# Substitutions in a minibinder against the NADH:ubiquinone oxidoreductase 30kDa subunit domain

The target was an NADH:ubiquinone oxidoreductase 30kDa subunit domain-containing protein from Eubacteriales, of which the sequence used may represent one domain.

Target sequence: MAEIINPADVLIDIDVTELLPKVMEFKTNGYRISQACAAYINEKYELSYSFTDLNTYEFITLRVVIDVDTEVPSISEIIPAAVFYENEMKELFGVKIKMINLDYDNKLYRINAKAPLGPKEGN

Its site comprised a largely hydrophobic helical surface (P80, A81, V83, F84, Y85, E88, L92), a long loop (L102, Y104, K107 to I111), and strand residues R32 and Y57 with loop residues L54 and N55. All structures and binding outcomes described here were predicted by computer, and none came from an experiment.

Starting 67-residue minibinder: RFYLIRILFEAEEEALEIAYKNGDKKAALEVAYKIVEIRAEKYKEDIENYDKVVKDFMKILEEEIFN

A model of the two together, with the target as the first chain:
Amino acid sequence: MAEIINPADVLIDIDVTELLPKVMEFKTNGYRISQACAAYINEKYELSYSFTDLNTYEFITLRVVIDVDTEVPSISEIIPAAVFYENEMKELFGVKIKMINLDYDNKLYRINAKAPLGPKEGN
Amino acid sequence: RFYLIRILFEAEEEALEIAYKNGDKKAALEVAYKIVEIRAEKYKEDIENYDKVVKDFMKILEEEIFN
Repeated sequence: MAEIINPADVLIDIDVTELLPKVMEFKTNGYRISQACAAYINEKYELSYSFTDLNTYEFITLRVVIDVDTEVPSISEIIPAAVFYENEMKELFGVKIKMINLDYDNKLYRINAKAPLGPKEGN
Repeated sequence: RFYLIRILFEAEEEALEIAYKNGDKKAALEVAYKIVEIRAEKYKEDIENYDKVVKDFMKILEEEIFN
């Protein structure tokens, strides 16, 4: 389970189409990604991308709320280290993240269930 | 249970602080690897290909530090 953000200094709700421009903005302004995670809540995904300024320690979270079949662009072209969180989000929750630069193909973790923390499969 | 990635980012944070603060990029990488070695070993069994994941992480971190 992802650690609860504490304290959250700034939370910005964005549309999924704003994700790449916003991540590029933070990268250009010297922020570093601290974490990214998914939650399955009320039949939707809530995606959180959290950034820290190394000088001020300002902590900013971008939150994207999407339907479970919405495709999400990978941020790994902008922030290569994000591939690890994105693989986890895809494998554990079933988030449809596209074009991850380093994709473990749902074989990051040794698990037998598909997307165990996401929507229930089947009937 | 699924703690490896958090440990990797803890190692990255400490490595980047060393590289930024002290200018010692080689020491930063050595510290990152050591943190991973010490803290992540017990979660190795949860990872399909642990050695590959750590290698991939260290390569990405090295590229970030040395640009």

The binder met the target through helix 1, helix 3, F2 and a loop spanning E45 to E48. Each step introduced substitutions into the working design, the best binder up to that point, and was compared with it.

## Helix 1 and other interface positions

Step 1 tested F9Y+L16N in helix 1, where F9 lay against target A81 and Y85 and L16 against target R32. The modelled interaction was essentially unchanged, and the pair was not retained. Y9 contacted target S34 and Y85 and hydrogen-bonded to the S34 backbone, whereas N16 scarcely reached R32. A gain at one position may have offset a loss at the other.

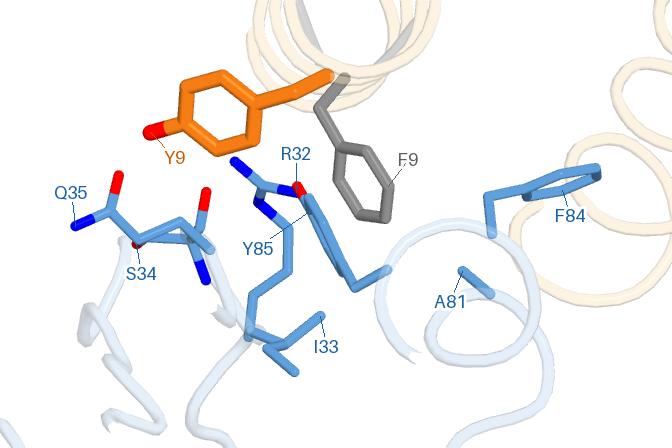
F9Y near target A81, Y85 and S34, with the old side chain in gray, the new one in orange and target residues in blue. In every panel, a dashed line is a polar contact in that particular model; the text follows the consensus of the predictions, so the two can differ.

Step 2 introduced I5V+K59R. I5 in helix 1 rested on target F84, Y85 and E88, while K59 in helix 3 had no consistent partner. The modelled interaction grew stronger, and both substitutions entered the working design. V5 kept the same neighbours, and R59 grazed target L102. The smaller valine may have fitted more easily, but neither substitution was tested alone.

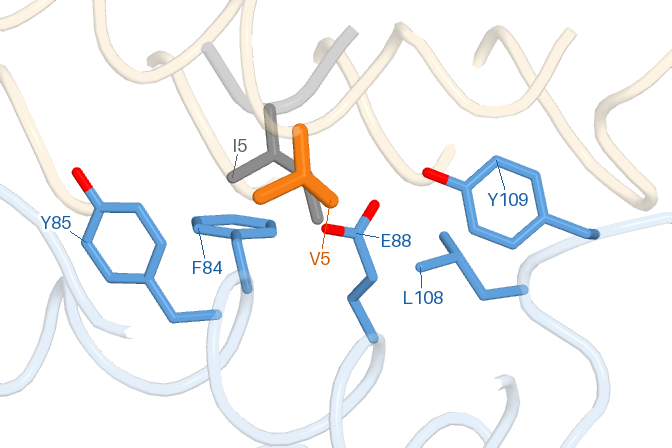
I5V beside target F84, Y85 and E88.

In step 3, E48R reversed the charge of a loop residue that lay against target K107 and shared a backbone hydrogen bond with target L108. Predicted binding stayed level, so E48 remained. Arginine preserved both contacts, probably because neither required a particular charge.

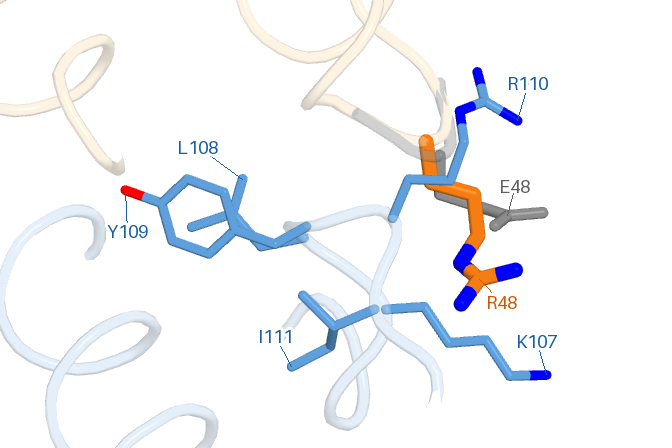
E48R alongside the target loop from K107 to I111.

Step 4, F9G, removed a helix 1 ring that now touched target S34, Q35 and Y85. This was expected to help binding and was carried forward. G9 only brushed Y85, but binder E17 and K21 gained hydrogen bonds to target Y57. Although glycine usually destabilizes helices, losing the ring may have let this one settle better against the target.

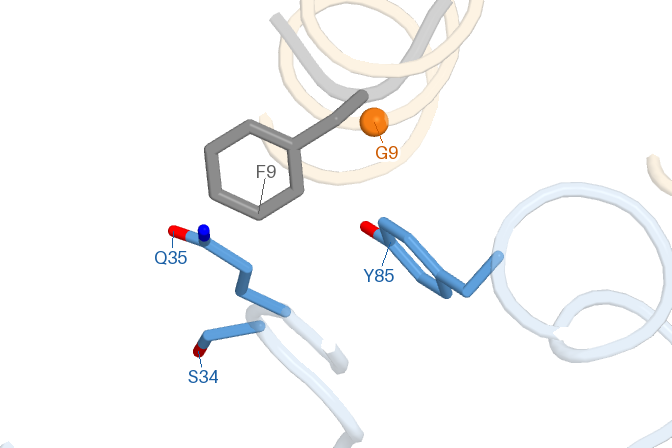
F9G facing target S34, Q35 and Y85.

## Helix 3 and loop position 48

Step 5 neutralized two acids with E48Q+D56V. Besides its K107 and L108 contacts, E48 now made a salt bridge and a backbone hydrogen bond with target R110; D56 in helix 3 touched target L102 and hydrogen-bonded to target Y104. The modelled interaction became much weaker, and the pair was dropped. The new residues kept all these contacts except the salt bridge and the Y104 bond, and either loss could have contributed.

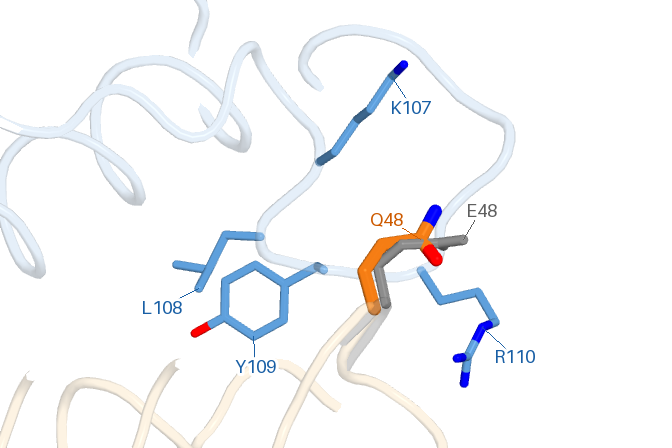
E48Q with target K107, L108 and R110.

Step 6, V53W, enlarged a helix 3 residue nestled among target F84, Y104 and L108. It was expected to hurt binding severely, and valine stayed. No reliable bound arrangement emerged, suggesting that the indole was too large for this hydrophobic recess.

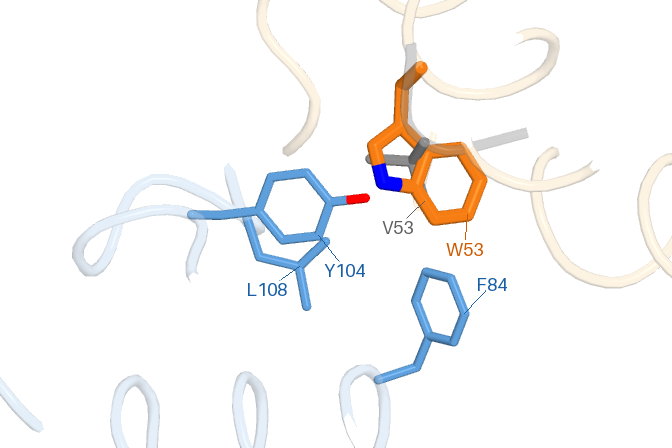
V53W overlaid on the earlier design's pose, among target F84, Y104 and L108.

Step 7 placed a smaller aromatic ring among the same three target residues with V53F. Predicted binding fell sharply, leaving the working design as it was. F53 touched F84 and L108 but not Y104, while binder E17 and K21 lost their bonds to target Y57 and binder Y20 lost contact with target L54. Extra bulk here plausibly displaced the whole binder.

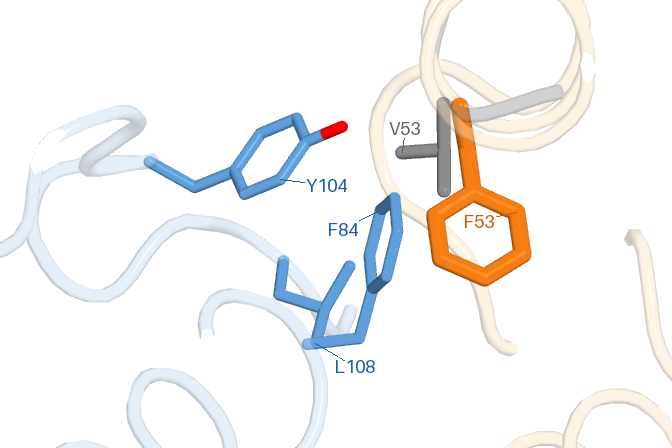
V53F against target F84, Y104 and L108.

Step 8 combined E13D+E48S, altering the helix 1 salt bridge partner of target R32 and the loop partner of target R110. The modelled interaction held about steady, and neither was adopted. Both salt bridges disappeared, and D13 only skimmed target I33 and S34. However, S48 kept the L108 bond and hydrogen-bonded to the backbone of target K107 and Y109, while binder Y20 gained contact with target N55. These additions may have compensated.

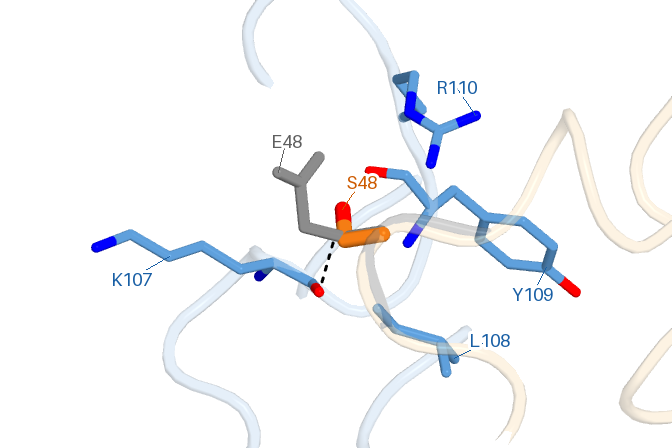
E48S next to target K107, L108, Y109 and R110.

In step 9, E48F+D56L put hydrophobic residues in place of the acids that engaged target R110 and Y104. A far weaker modelled interaction resulted, and the pair was discarded. The binder could not be placed with confidence. Lost polar contacts were a possible cause, though the two effects could not be separated.

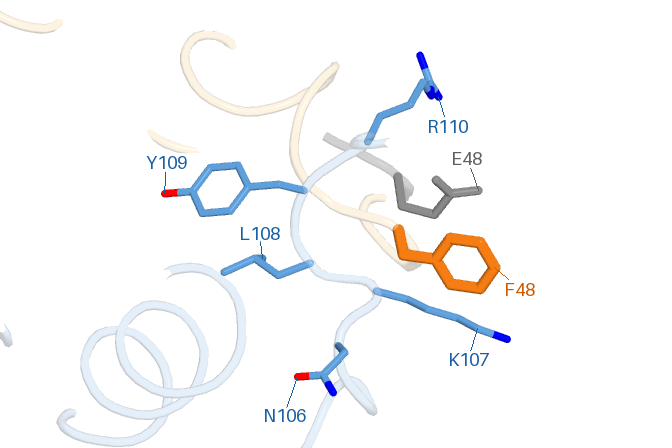
E48F superimposed on the earlier design's pose, near target N106 to R110.

## Contacts with the target's loops

Step 10, Y20F, removed the hydroxyl from a helix 1 tyrosine that leaned on target L54. The substitution was expected to hurt binding greatly and was not kept. The variant had no dependable pose. Contact with L54 alone did not explain this, although the hydroxyl may have favored polar neighbours such as target N55.

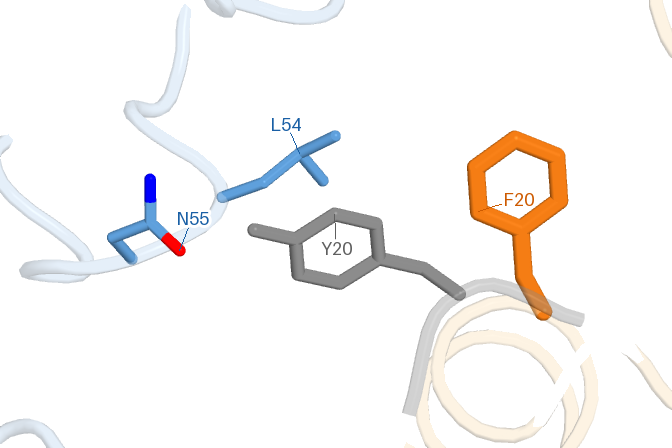
Y20F laid over the earlier design's pose, beside target L54 and N55.

Step 11 applied I47D to a loop residue that rested on target Y109 and made a backbone hydrogen bond to target R110. The modelled interaction weakened markedly, so isoleucine remained. The binder's position became uncertain, perhaps because a carboxylate was costly to desolvate beside the aromatic ring.

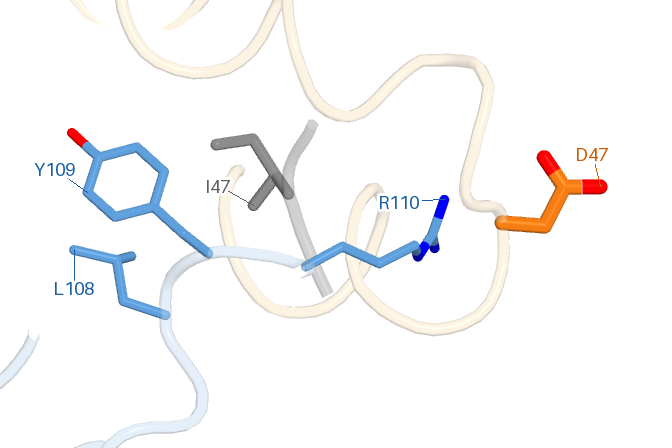
I47D on the earlier design's pose, with target L108, Y109 and R110.

In step 12, D56I alone replaced the helix 3 aspartate that touched target L102 and bonded to target Y104. Predicted binding dropped steeply, and the substitution was rejected. No convincing complex was obtained. An isoleucine side chain cannot accept a hydrogen bond from Y104, a limitation shared by the valine and leucine tried earlier.

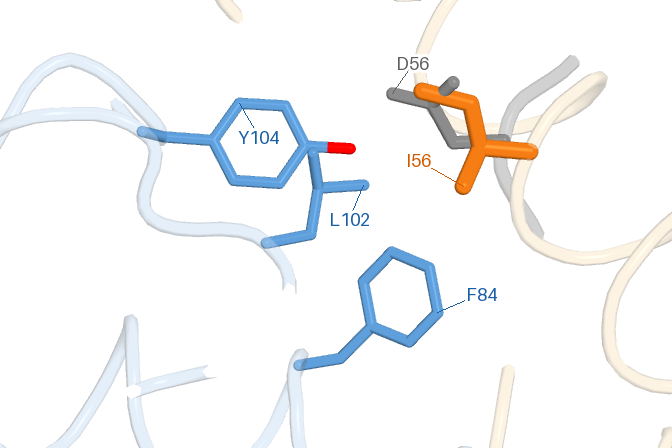
D56I near target F84, L102 and Y104.

Step 13, D56E, kept the charge facing target L102 and Y104 but added a methylene group. The modelled interaction was much weaker, and D56 was retained. With no trustworthy pose for glutamate either, the position appeared to need aspartate's short reach as well as its carboxylate.

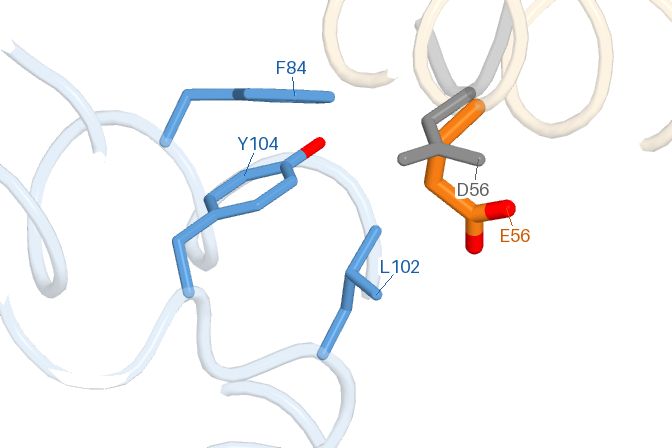
D56E overlaid on the earlier design's pose, by target F84, L102 and Y104.

Step 14, I47V, trimmed one carbon from the loop side chain resting on target Y109. The modelled interaction strengthened, and V47 joined the working design. It kept the backbone hydrogen bond to target R110 but no longer lay against Y109, so the contacts did not explain the gain. A smaller residue that, unlike aspartate, remained nonpolar may have eased the fit of the two loops.

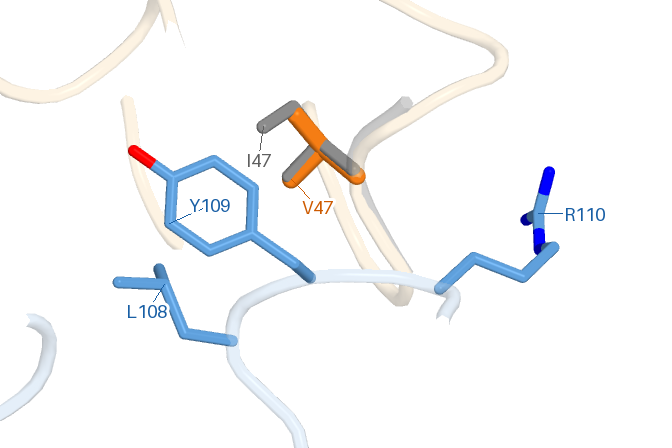
I47V beside target L108, Y109 and R110.

Step 15, F2Y, added a hydroxyl to the binder ring lodged against target L92, Y109 and I111. It made little difference to predicted binding, and F2 stayed. Y2 held the same neighbours and added a backbone hydrogen bond to Y109, suggesting that the shared ring mattered most.

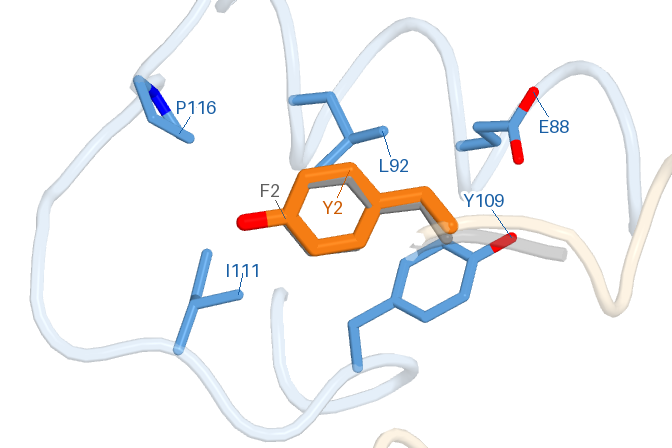
F2Y among target L92, Y109 and I111.

Step 16 tested L4P+D46N. L4 in helix 1 lightly touched target L108 and Y109, and loop residue D46 paired its backbone with that of target R110. The combination was expected to hurt binding and was set aside. P4 contacted Y109 and N46 kept the backbone bond, but binder E48 now lay against R110 without a salt bridge. Proline may have distorted the start of the helix, or the lost charge may have reduced attraction to R110.

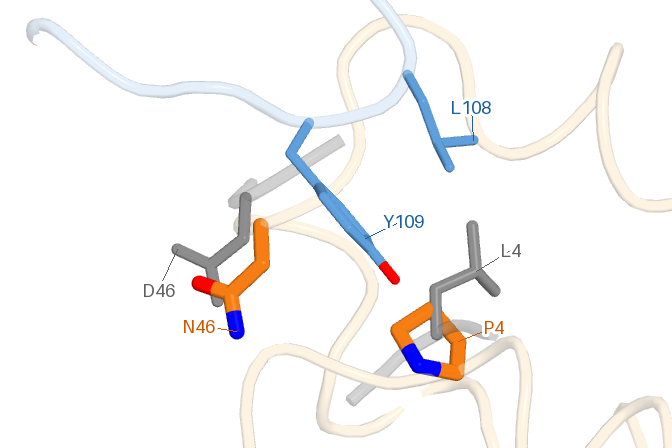
L4P+D46N near target L108 and Y109.

## The whole interface

The best design was that of step 14, carrying I5V+F9G+I47V+K59R. Its modelled interaction was far stronger than that of the starting binder, and its interface was predicted with confidence.

Final sequence: RFYLVRILGEAEEEALEIAYKNGDKKAALEVAYKIVEIRAEKYKEDVENYDKVVKDFMRILEEEIFN

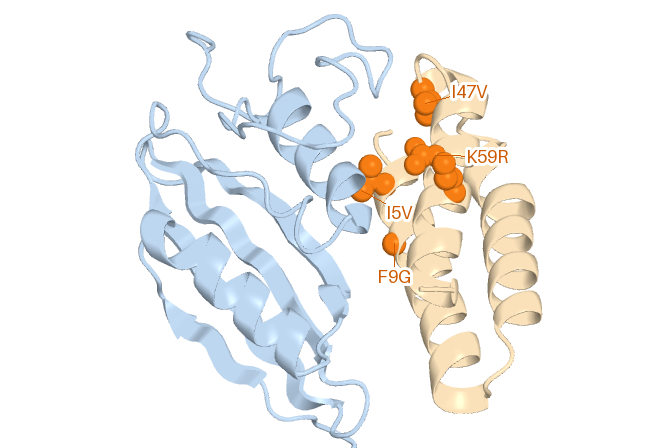
The final complex, with the target in pale blue, the binder in pale orange and side chains that differ from the start as orange spheres.

The predictions favored a hydrophobic face around target F84, formed by binder V5, L8, V53, F57 and I60, with an aromatic ring at position 2 against target L92, Y109 and I111. Polar contacts surrounded this core: binder D56 with target Y104, E13 with target R32, Y20 with target N55, and K21 with target L54 and Y57. The binder loop from E45 to E48 held target L108 and R110 largely through backbone hydrogen bonds, and position 48 tolerated arginine or, alongside E13D, serine.

Among the residues tried, the predictions preferred glycine at binder position 9, valine at 47 and 53, tyrosine at 20 and aspartate at 56. They argued against aromatic bulk at 53, an acid at 47, loss of the hydroxyl at 20, a longer or nonpolar side chain at 56, and the combination L4P+D46N.